Editing a nanobody against a methionine sulfoxide reductase

The target is peptide-methionine (R)-S-oxide reductase from Ascomycota.

Target sequence: MAFPIKKSPEEWKRILCPDRYKILRKKNTEPPGSGEYDSHYPLYGFYICAGCKFPLYKAETKFKSGCGWPSFYQSIENSVKRIPDLSGGRIRTEIVCSQCGGHLGHVFKGEGFNVPTDERHCVNSLSILYKNIKD

Starting nanobody, numbered sequentially rather than by an antibody scheme: QVQLVEYGGGSVQAGGYLRLSCVASGSIRNFILLGWYRQAPGKERELVASIIDETIFLYADSVKGRFTISRDNAKNTVYLQMNSLKPEDTAVYYCAAVRLSKNAKFYWGQGTQVTVSS

Predicted starting complex, target first:
């Protein structure tokens, strides 16, 4: 899959701290409840890719799922790509940044949360950075 | 609905310069991304330069030091200054934007051709 932003593994290692590199480029998952944004619910603003800085989620789409990771019910349109994930003997849907292919996490459907899309984008805090909106 | 219109494309000899302009149909102060992408024949569309949240400037490695992205909020315009042009810069250049709104999405211009001859 081709992405508009390509960098070598060595360049990503220079740009990203080791913990972010492991998540974004090696598809690791941060421990549940460990992330800076797990309990973070601003009224406004948005979250960008920690690797390439592309806007991914509006703050208003973040919701409390109880799952231990930041949860969003909707991405900014065209900001996130979905890839089938058959690893671990399970069928899941990986979500990645549409610009650099950085691993974000997984999206789940039909879980019954009271959100408009009936989807949960389960996203690693280390994959994203919060950007506040100034008055 | 956001409309983006590119200007300033054309033909130039290698080593020359061009300045592209992208005029938006409304205020660009609420845009959380403004950028330029390009697509050469037979290649995938790639990022050239972007401004994110007014403060983060990103460039493709192939254009660093030669191209400069800037914005003029009063004119609702984003610019791409292209210096030291090379034949491999030949492409259709597209303006792109994301506005922070209820239905935030990625908007594209129609594109402008840049041709650099050796």
């Amino acid at each position: 899959m081709a992405f508009p932003i390509k960098k070598s593994p060595e360049e990503w290692k220079r740009i990203l701290c080791p913990d972010r590199y492991k998540i974004l480029r090696k598809k690791n998952t941060e421990p549940p409840g460990s992330g800076e944004y797990d309990s973070h619910y601003p009224l406004y603003g948005f979250y960008i890719c920690a690797g390439c800085k592309f806007p991914l989620y509006k703050a208003e789409t973040k919701f409390k799922s109880g799952c231990g990771w930041p949860s969003f019910y909707q991405s900014i349109e065209n900001s996130v790509k979905r890839i089938p994930d058959l690893s671990g003997g399970r069928i899941r849907t990986e979500i990645v940044c549409s610009q650099c292919g950085g691993h974000l996490g997984h999206v789940f459907k039909g879980e019954g949360f009271n959100v408009p899309t009936d989807e949960r984008h389960c996203v690693n805090s280390l994959s994203i950075l919060y950007k506040n909106i100034k008055d | 609905q956001v409309q983006l219109v590119e200007y300033g494309g054309g033909s130039v000899q290698a080593g020359g310069y061009l300045r592209l302009s992208c005029v938006a149909s409304g205020s660009i102060r609420n845009f959380i991304l403004l950028g330029w992408y390009r697509q050469a024949p037979g290649k995938e569309r790639e990022l050239v330069a972007s401004i994110i949240d007014e403060t983060i400037f990103l460039y493709a490695d192939s254009v660093k030091g030669r191209f400069t992205i800037s914005r003029d909020n009063a004119k609702n315009t984003v610019y791409l200054q292209m210096n030291s042009l090379k034949p491999e810069d030949t492409a259709v250049y597209y303006c792109a934007a994301v506005r922070l709104s209820k239905n935030a999405k990625f908007y594209w211009g129609q594109g402008t051709q840049v041709t650099v001859s050796s």

Every structure and binding outcome here is computed, not measured.

Q: Is editing the binder's Thr55 to Trp something I'd regret ordering?

A: Probably; predicted binding gets far worse. Thr55, in CDR2, only grazes the target's Lys131, and with tryptophan no reliable complex emerges. The ring may be too bulky here. The starting design remains the baseline.

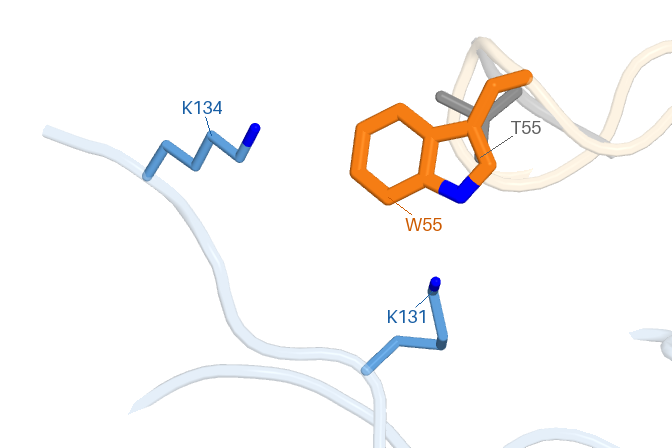
Thr55 to Trp, overlaid on the baseline pose, with the old side chain gray, the new one orange, and target Lys131 and Lys134 blue. In every panel, a dashed line is a polar contact in that particular model; a bond that most other predictions lack is treated as absent in the text.

Q: What happens to affinity when the binder takes Ile32 to Val, Leu33 to Lys and Ser101 to Arg?

A: Predicted affinity falls sharply. In the baseline's CDR1, Ile32 rests against target Phe46 and Pro55, and Leu33 against target Phe54 and Pro55. In CDR3, Ser101's backbone hydrogen-bonds to target Lys58. The edited binder cannot be placed confidently. A charge on that hydrophobic patch is one plausible cause.

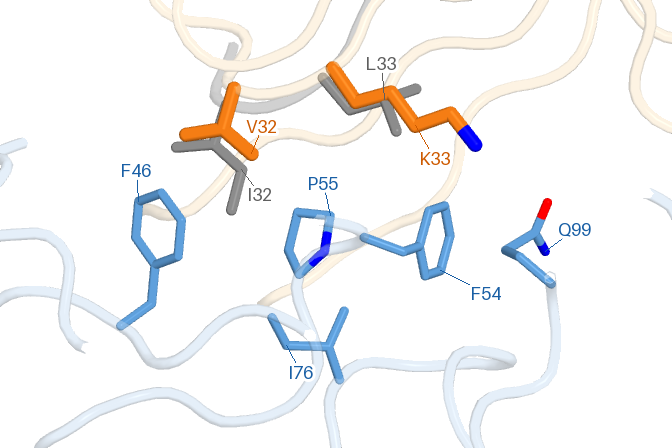
Ile32 to Val and Leu33 to Lys, near target Phe46, Phe54 and Pro55.

Q: How would Ile52 to Trp, Asp53 to Ser and Lys105 to Glu change the binder's engagement?

A: Modelled engagement weakens greatly, leaving no dependable pose. Originally, Ile52 touches target Lys53, Asp53 salt-bridges target Lys131, and Lys105 lies against target Glu77. Added bulk, a lost bridge or neighbouring acids could each hurt.

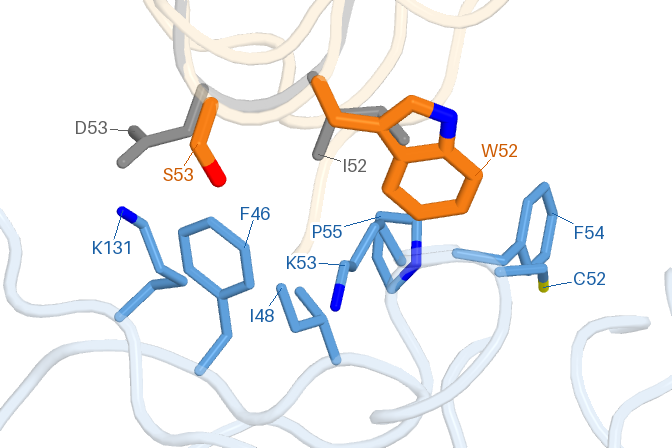
Ile52 to Trp and Asp53 to Ser, overlaid on the baseline pose near target Lys53 and Lys131.

Q: Would I regret ordering the binder with Ile32 to Tyr and Leu100 to Ile?

A: Probably; predicted binding gets worse. Tyr32 adds contacts with target Ile48 and Lys131 and a hydrogen bond to the target's Lys53 backbone. Ile100, in CDR3, keeps target Ile133 but trades Lys58 for Lys134. The pose shifts, and framework residues Tyr37 and Leu47 lose hydrogen bonds to target Gln99 and Pro4, which may outweigh the gains.

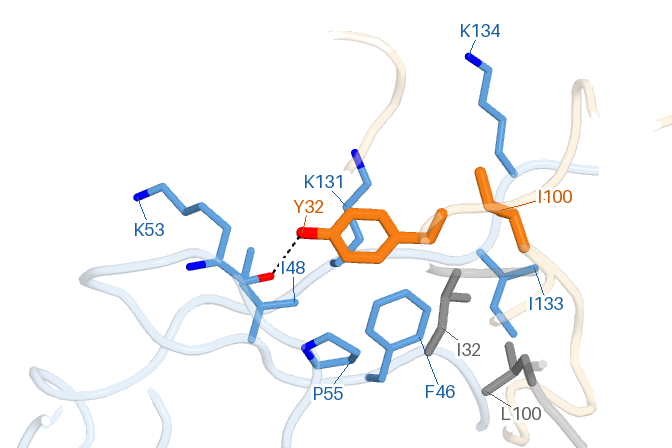
Ile32 to Tyr and Leu100 to Ile, near target Phe46, Lys53 and Ile133.

Q: What happens to affinity with the binder edits Leu58 to Met and Phe106 to Tyr?

A: Computed affinity falls, and the pose becomes uncertain. In the baseline, Leu58 leans on target Lys53 and Phe106 on target Phe54. Both edits are conservative, and these contacts don't explain the loss.

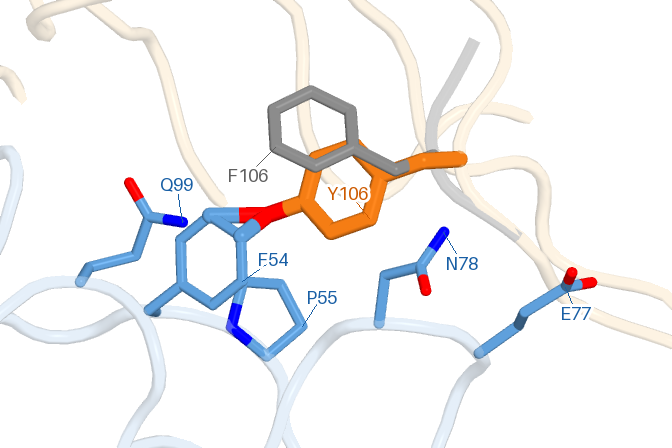
Phe106 to Tyr, near target Phe54 and Glu77.

Q: How would Thr55 to Asp change the binder's engagement?

A: It greatly strengthens predicted engagement. A glancing contact with target Lys131 becomes a salt bridge, alongside the one from binder Asp53. This charge pairing apparently outweighs a lost bridge between framework Asp61 and target Lys7. This design becomes the baseline.

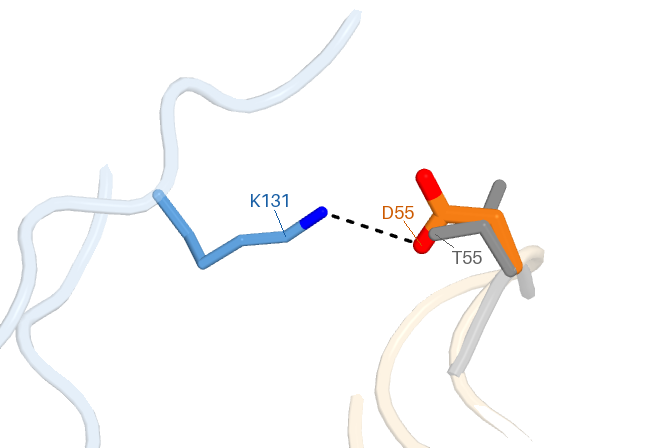
Thr55 to Asp, near target Lys131.

Q: Are Ser101 to Glu and Lys102 to Asp binder edits I'd regret?

A: Probably; predicted binding gets much worse. Both positions lose their backbone hydrogen bonds to target Lys58, and binder Ala104 loses its bond to target Glu77. Neither acid pairs with the lysine; together they may unsettle the loop.

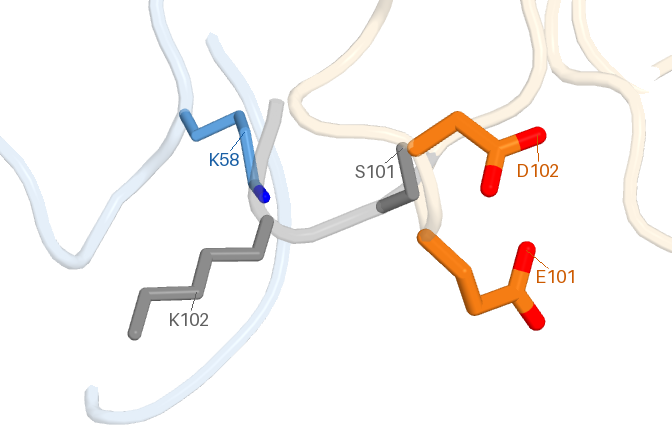
Ser101 to Glu and Lys102 to Asp, near target Lys58.

Q: What happens to affinity when Ile32 to Phe, Leu33 to Ala and Leu58 to Ile enter the binder?

A: Expected affinity drops steeply, with no convincing complex. Enlarging one CDR1 side chain while shrinking its neighbour may spoil the fit around target Pro55, though the edit facing target Lys53 could also contribute.

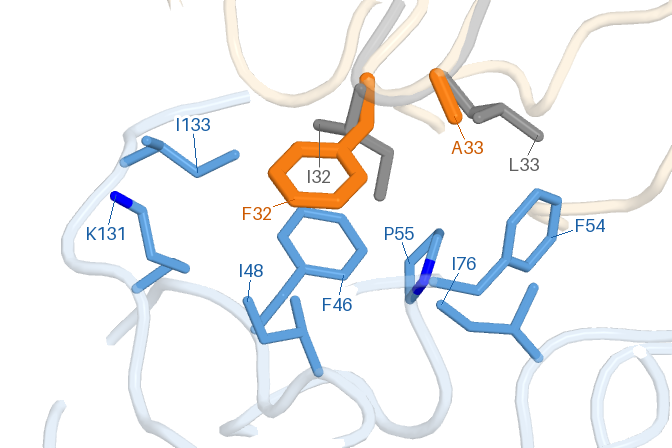
Ile32 to Phe and Leu33 to Ala, near target Phe46, Phe54 and Pro55.

Q: How would Leu58 to Val and Ala104 to Leu alter the binder's engagement?

A: Modelled engagement is far weaker. Val58 still meets target Lys53. Leu104 keeps target Ile76 and reaches target Lys58, but alanine's backbone bond to target Glu77 disappears, as does binder Lys102's to target Lys58. Extra packing seems a poor exchange for those bonds.

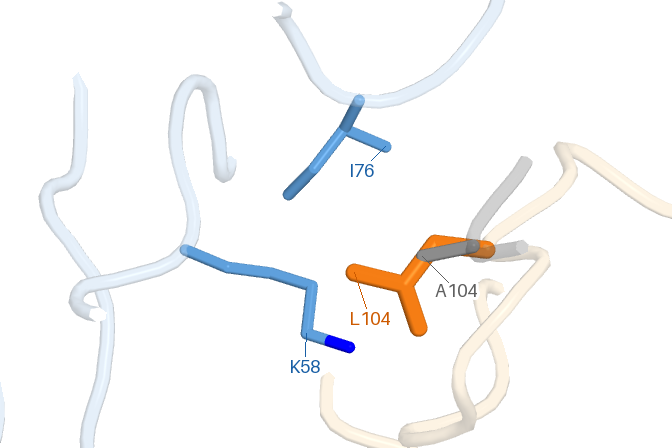
Ala104 to Leu, near target Lys58 and Ile76.

Q: Would I regret ordering the binder with Ile32 to Trp?

A: Probably; predicted binding is far worse, without a trustworthy pose. This single edit suggests that the space isoleucine fills against target Phe46 and Pro55 cannot accommodate so large a ring.

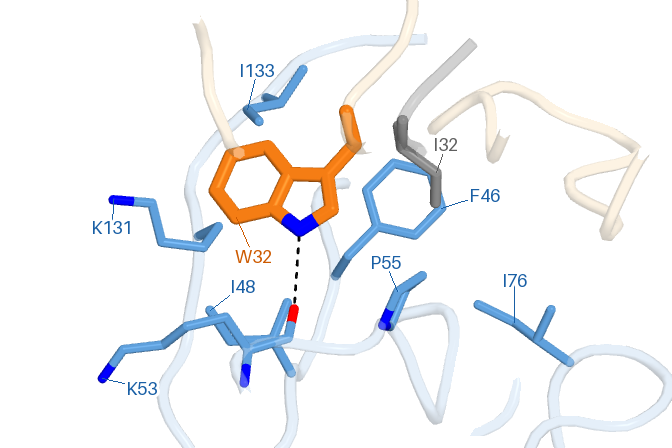
Ile32 to Trp, near target Phe46 and Pro55.

Q: What happens to affinity if the binder carries Ile32 to Val, Asp55 to Ser and Ala104 to Leu?

A: Computed affinity falls sharply, and the binder finds no clear position. Serine cannot salt-bridge target Lys131, valine offers target Phe46 less surface, and leucine may disturb the backbone bond to target Glu77. Their effects cannot be separated.

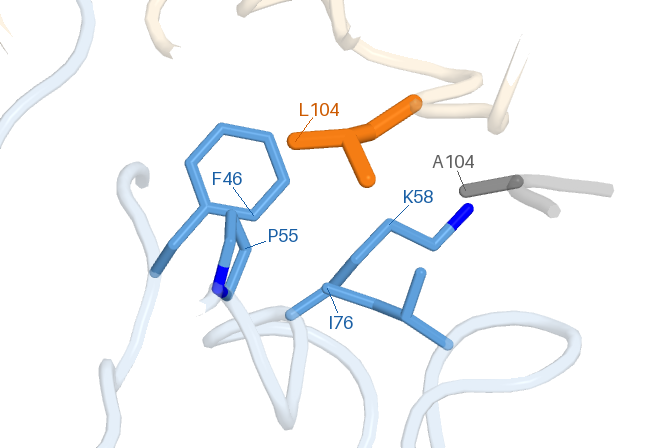
Ala104 to Leu, near target Lys58 and Ile76.

Q: How would Lys102 to Tyr and Asn103 to Asp change the binder's engagement?

A: They greatly weaken predicted engagement. Tyr102 keeps the backbone bond to target Lys58, Asp103 loses a faint contact there, and binder Lys105 leaves target Glu77. These modest changes don't fully explain the drop.

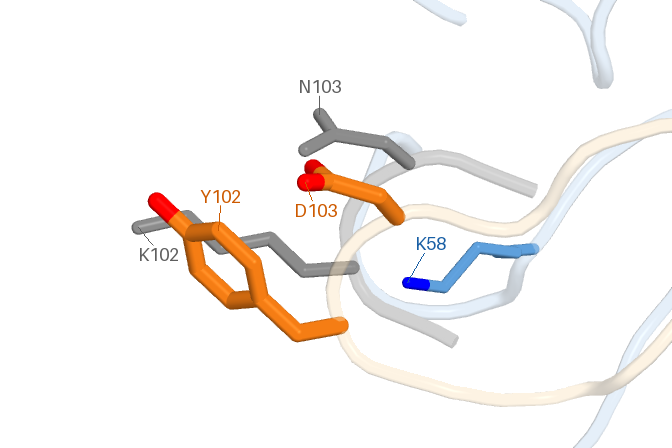
Lys102 to Tyr and Asn103 to Asp, near target Lys58.

Q: Is a binder with Ile32 to Glu and Leu33 to Ile an order I'd regret?

A: Probably; modelled binding is much worse, with no reliable placement. Both original residues cover target Pro55 and its neighbouring phenylalanines. Burying glutamate there is likely costly, though isoleucine's different branching may matter too.

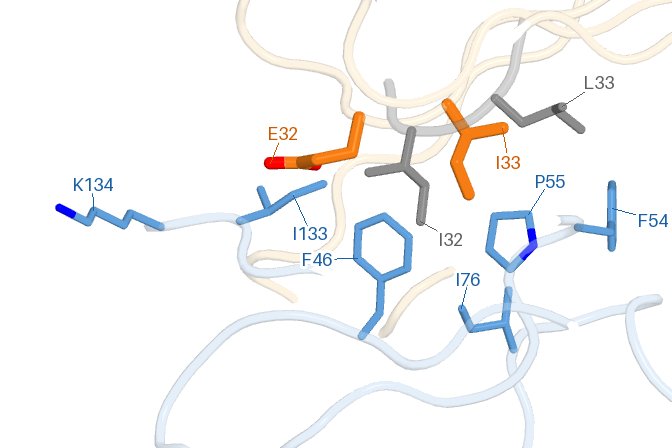
Ile32 to Glu and Leu33 to Ile, near target Phe46, Phe54 and Pro55.

Q: What happens to affinity when Asn30 to Arg and Leu100 to Tyr are introduced into the binder?

A: Predicted affinity rises. Tyr100 keeps leucine's contacts with target Lys58 and Ile133, adds Gly45 and Phe46, and hydrogen-bonds to the target's Glu60 and Gly45 backbone. A ring with a polar tip suits this mixed surface. Arg30 brushes target Asp135, whereas asparagine had no steady partner. The contacts point toward tyrosine, but neither edit is tested alone. Both join the baseline.

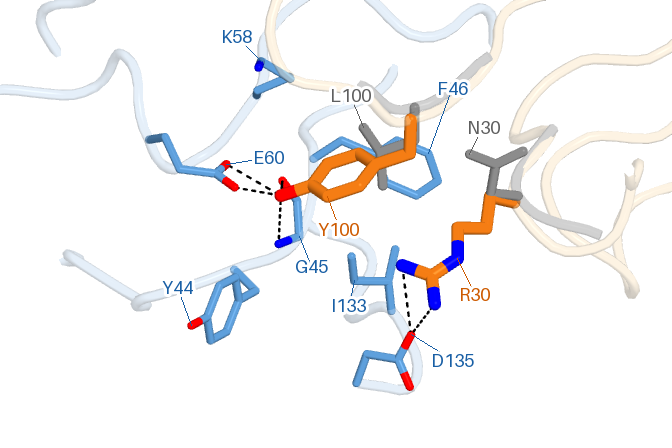
Leu100 to Tyr and Asn30 to Arg, near target Gly45, Glu60 and Asp135.

Q: How would Ile52 to Arg, Asp55 to Glu and Tyr100 to Gln affect the binder's engagement?

A: Computed engagement weakens greatly, and the pose is unresolved. Arginine may repel target Lys53, glutamate may overreach target Lys131, and glutamine lacks the ring that lay against target Gly45 and Phe46.

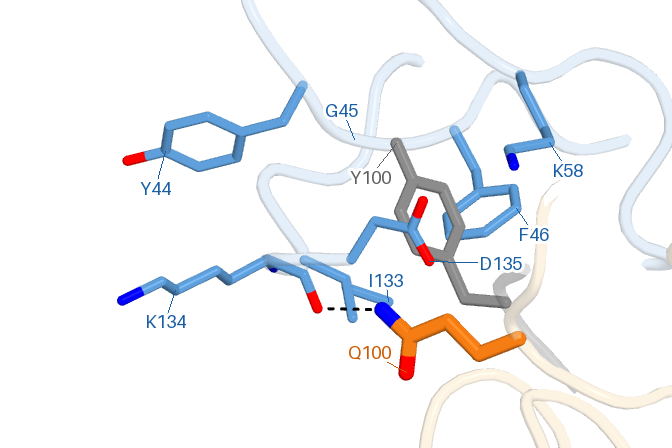
Tyr100 to Gln, near target Gly45, Phe46 and Lys58.

Q: Would I regret ordering the binder with Leu33 to Tyr, Ala104 to Pro and Phe106 to Leu?

A: No, predicted binding improves. Tyr33 still covers target Phe54 and Pro55, and Leu106 still meets that phenylalanine. Pro104 keeps target Ile76 and adds target Lys58, while binder positions 104 and 106 retain backbone bonds to target Glu77. Binder Asp53 loses contact with target Phe46. Proline may stiffen the loop helpfully, but no edit can take sole credit. All three carry forward.

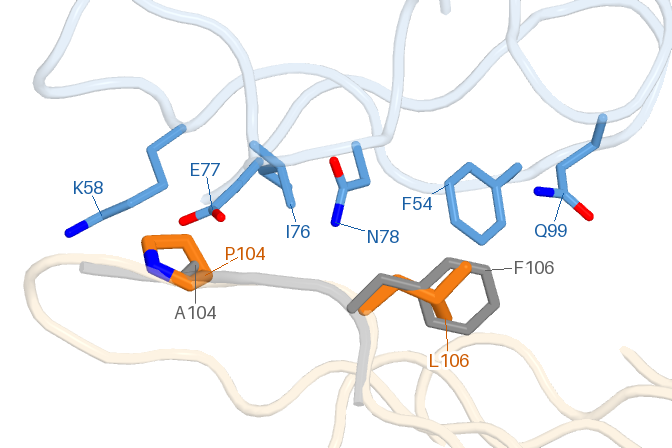
Phe106 to Leu and Ala104 to Pro, near target Phe54, Lys58, Ile76 and Glu77.

The best design overall carries Arg30, Tyr33, Asp55, Tyr100, Pro104 and Leu106, and is predicted to bind far better than the start, in a confidently modelled complex.

Final sequence: QVQLVEYGGGSVQAGGYLRLSCVASGSIRRFIYLGWYRQAPGKERELVASIIDEDIFLYADSVKGRFTISRDNAKNTVYLQMNSLKPEDTAVYYCAAVRYSKNPKLYWGQGTQVTVSS

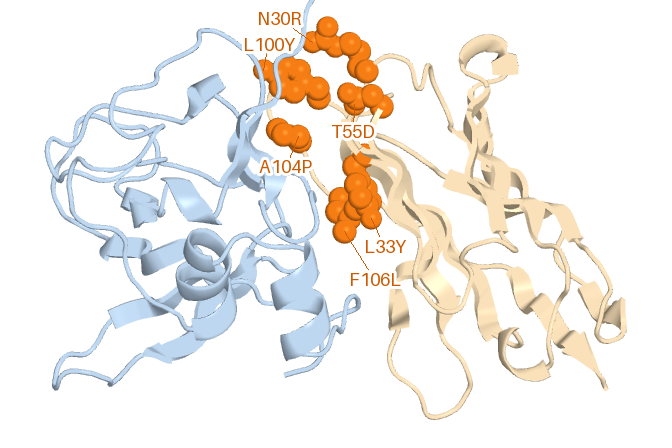
The final complex, with the target pale blue, the binder pale orange and side chains that differ from the start as orange spheres.

The predictions favor hydrophobic cover for the target's Phe46, Phe54 and Pro55, from isoleucine at binder position 32 and leucine or tyrosine at 33. They favor aspartates at binder positions 53 and 55 facing target Lys131, with Asp55 the only gain traced to one edit. Binder Ile52 and Leu58 stay against target Lys53, Arg30 pairs with target Asp135 in the final model, and framework Tyr37 and Leu47 hold target Gln99 and Pro4. In CDR3, the models favor tyrosine at 100, compact alanine or proline at 104 and a hydrophobic side chain at 106, with backbone bonds to target Lys58 and Glu77 intact.

They disfavor tryptophan at binder positions 32 and 55. Less certainly, because the edits come in groups, they also disfavor charges at 32 and 33, acids at 101 to 103, leucine at 104, and replacing Ile52 or Leu58.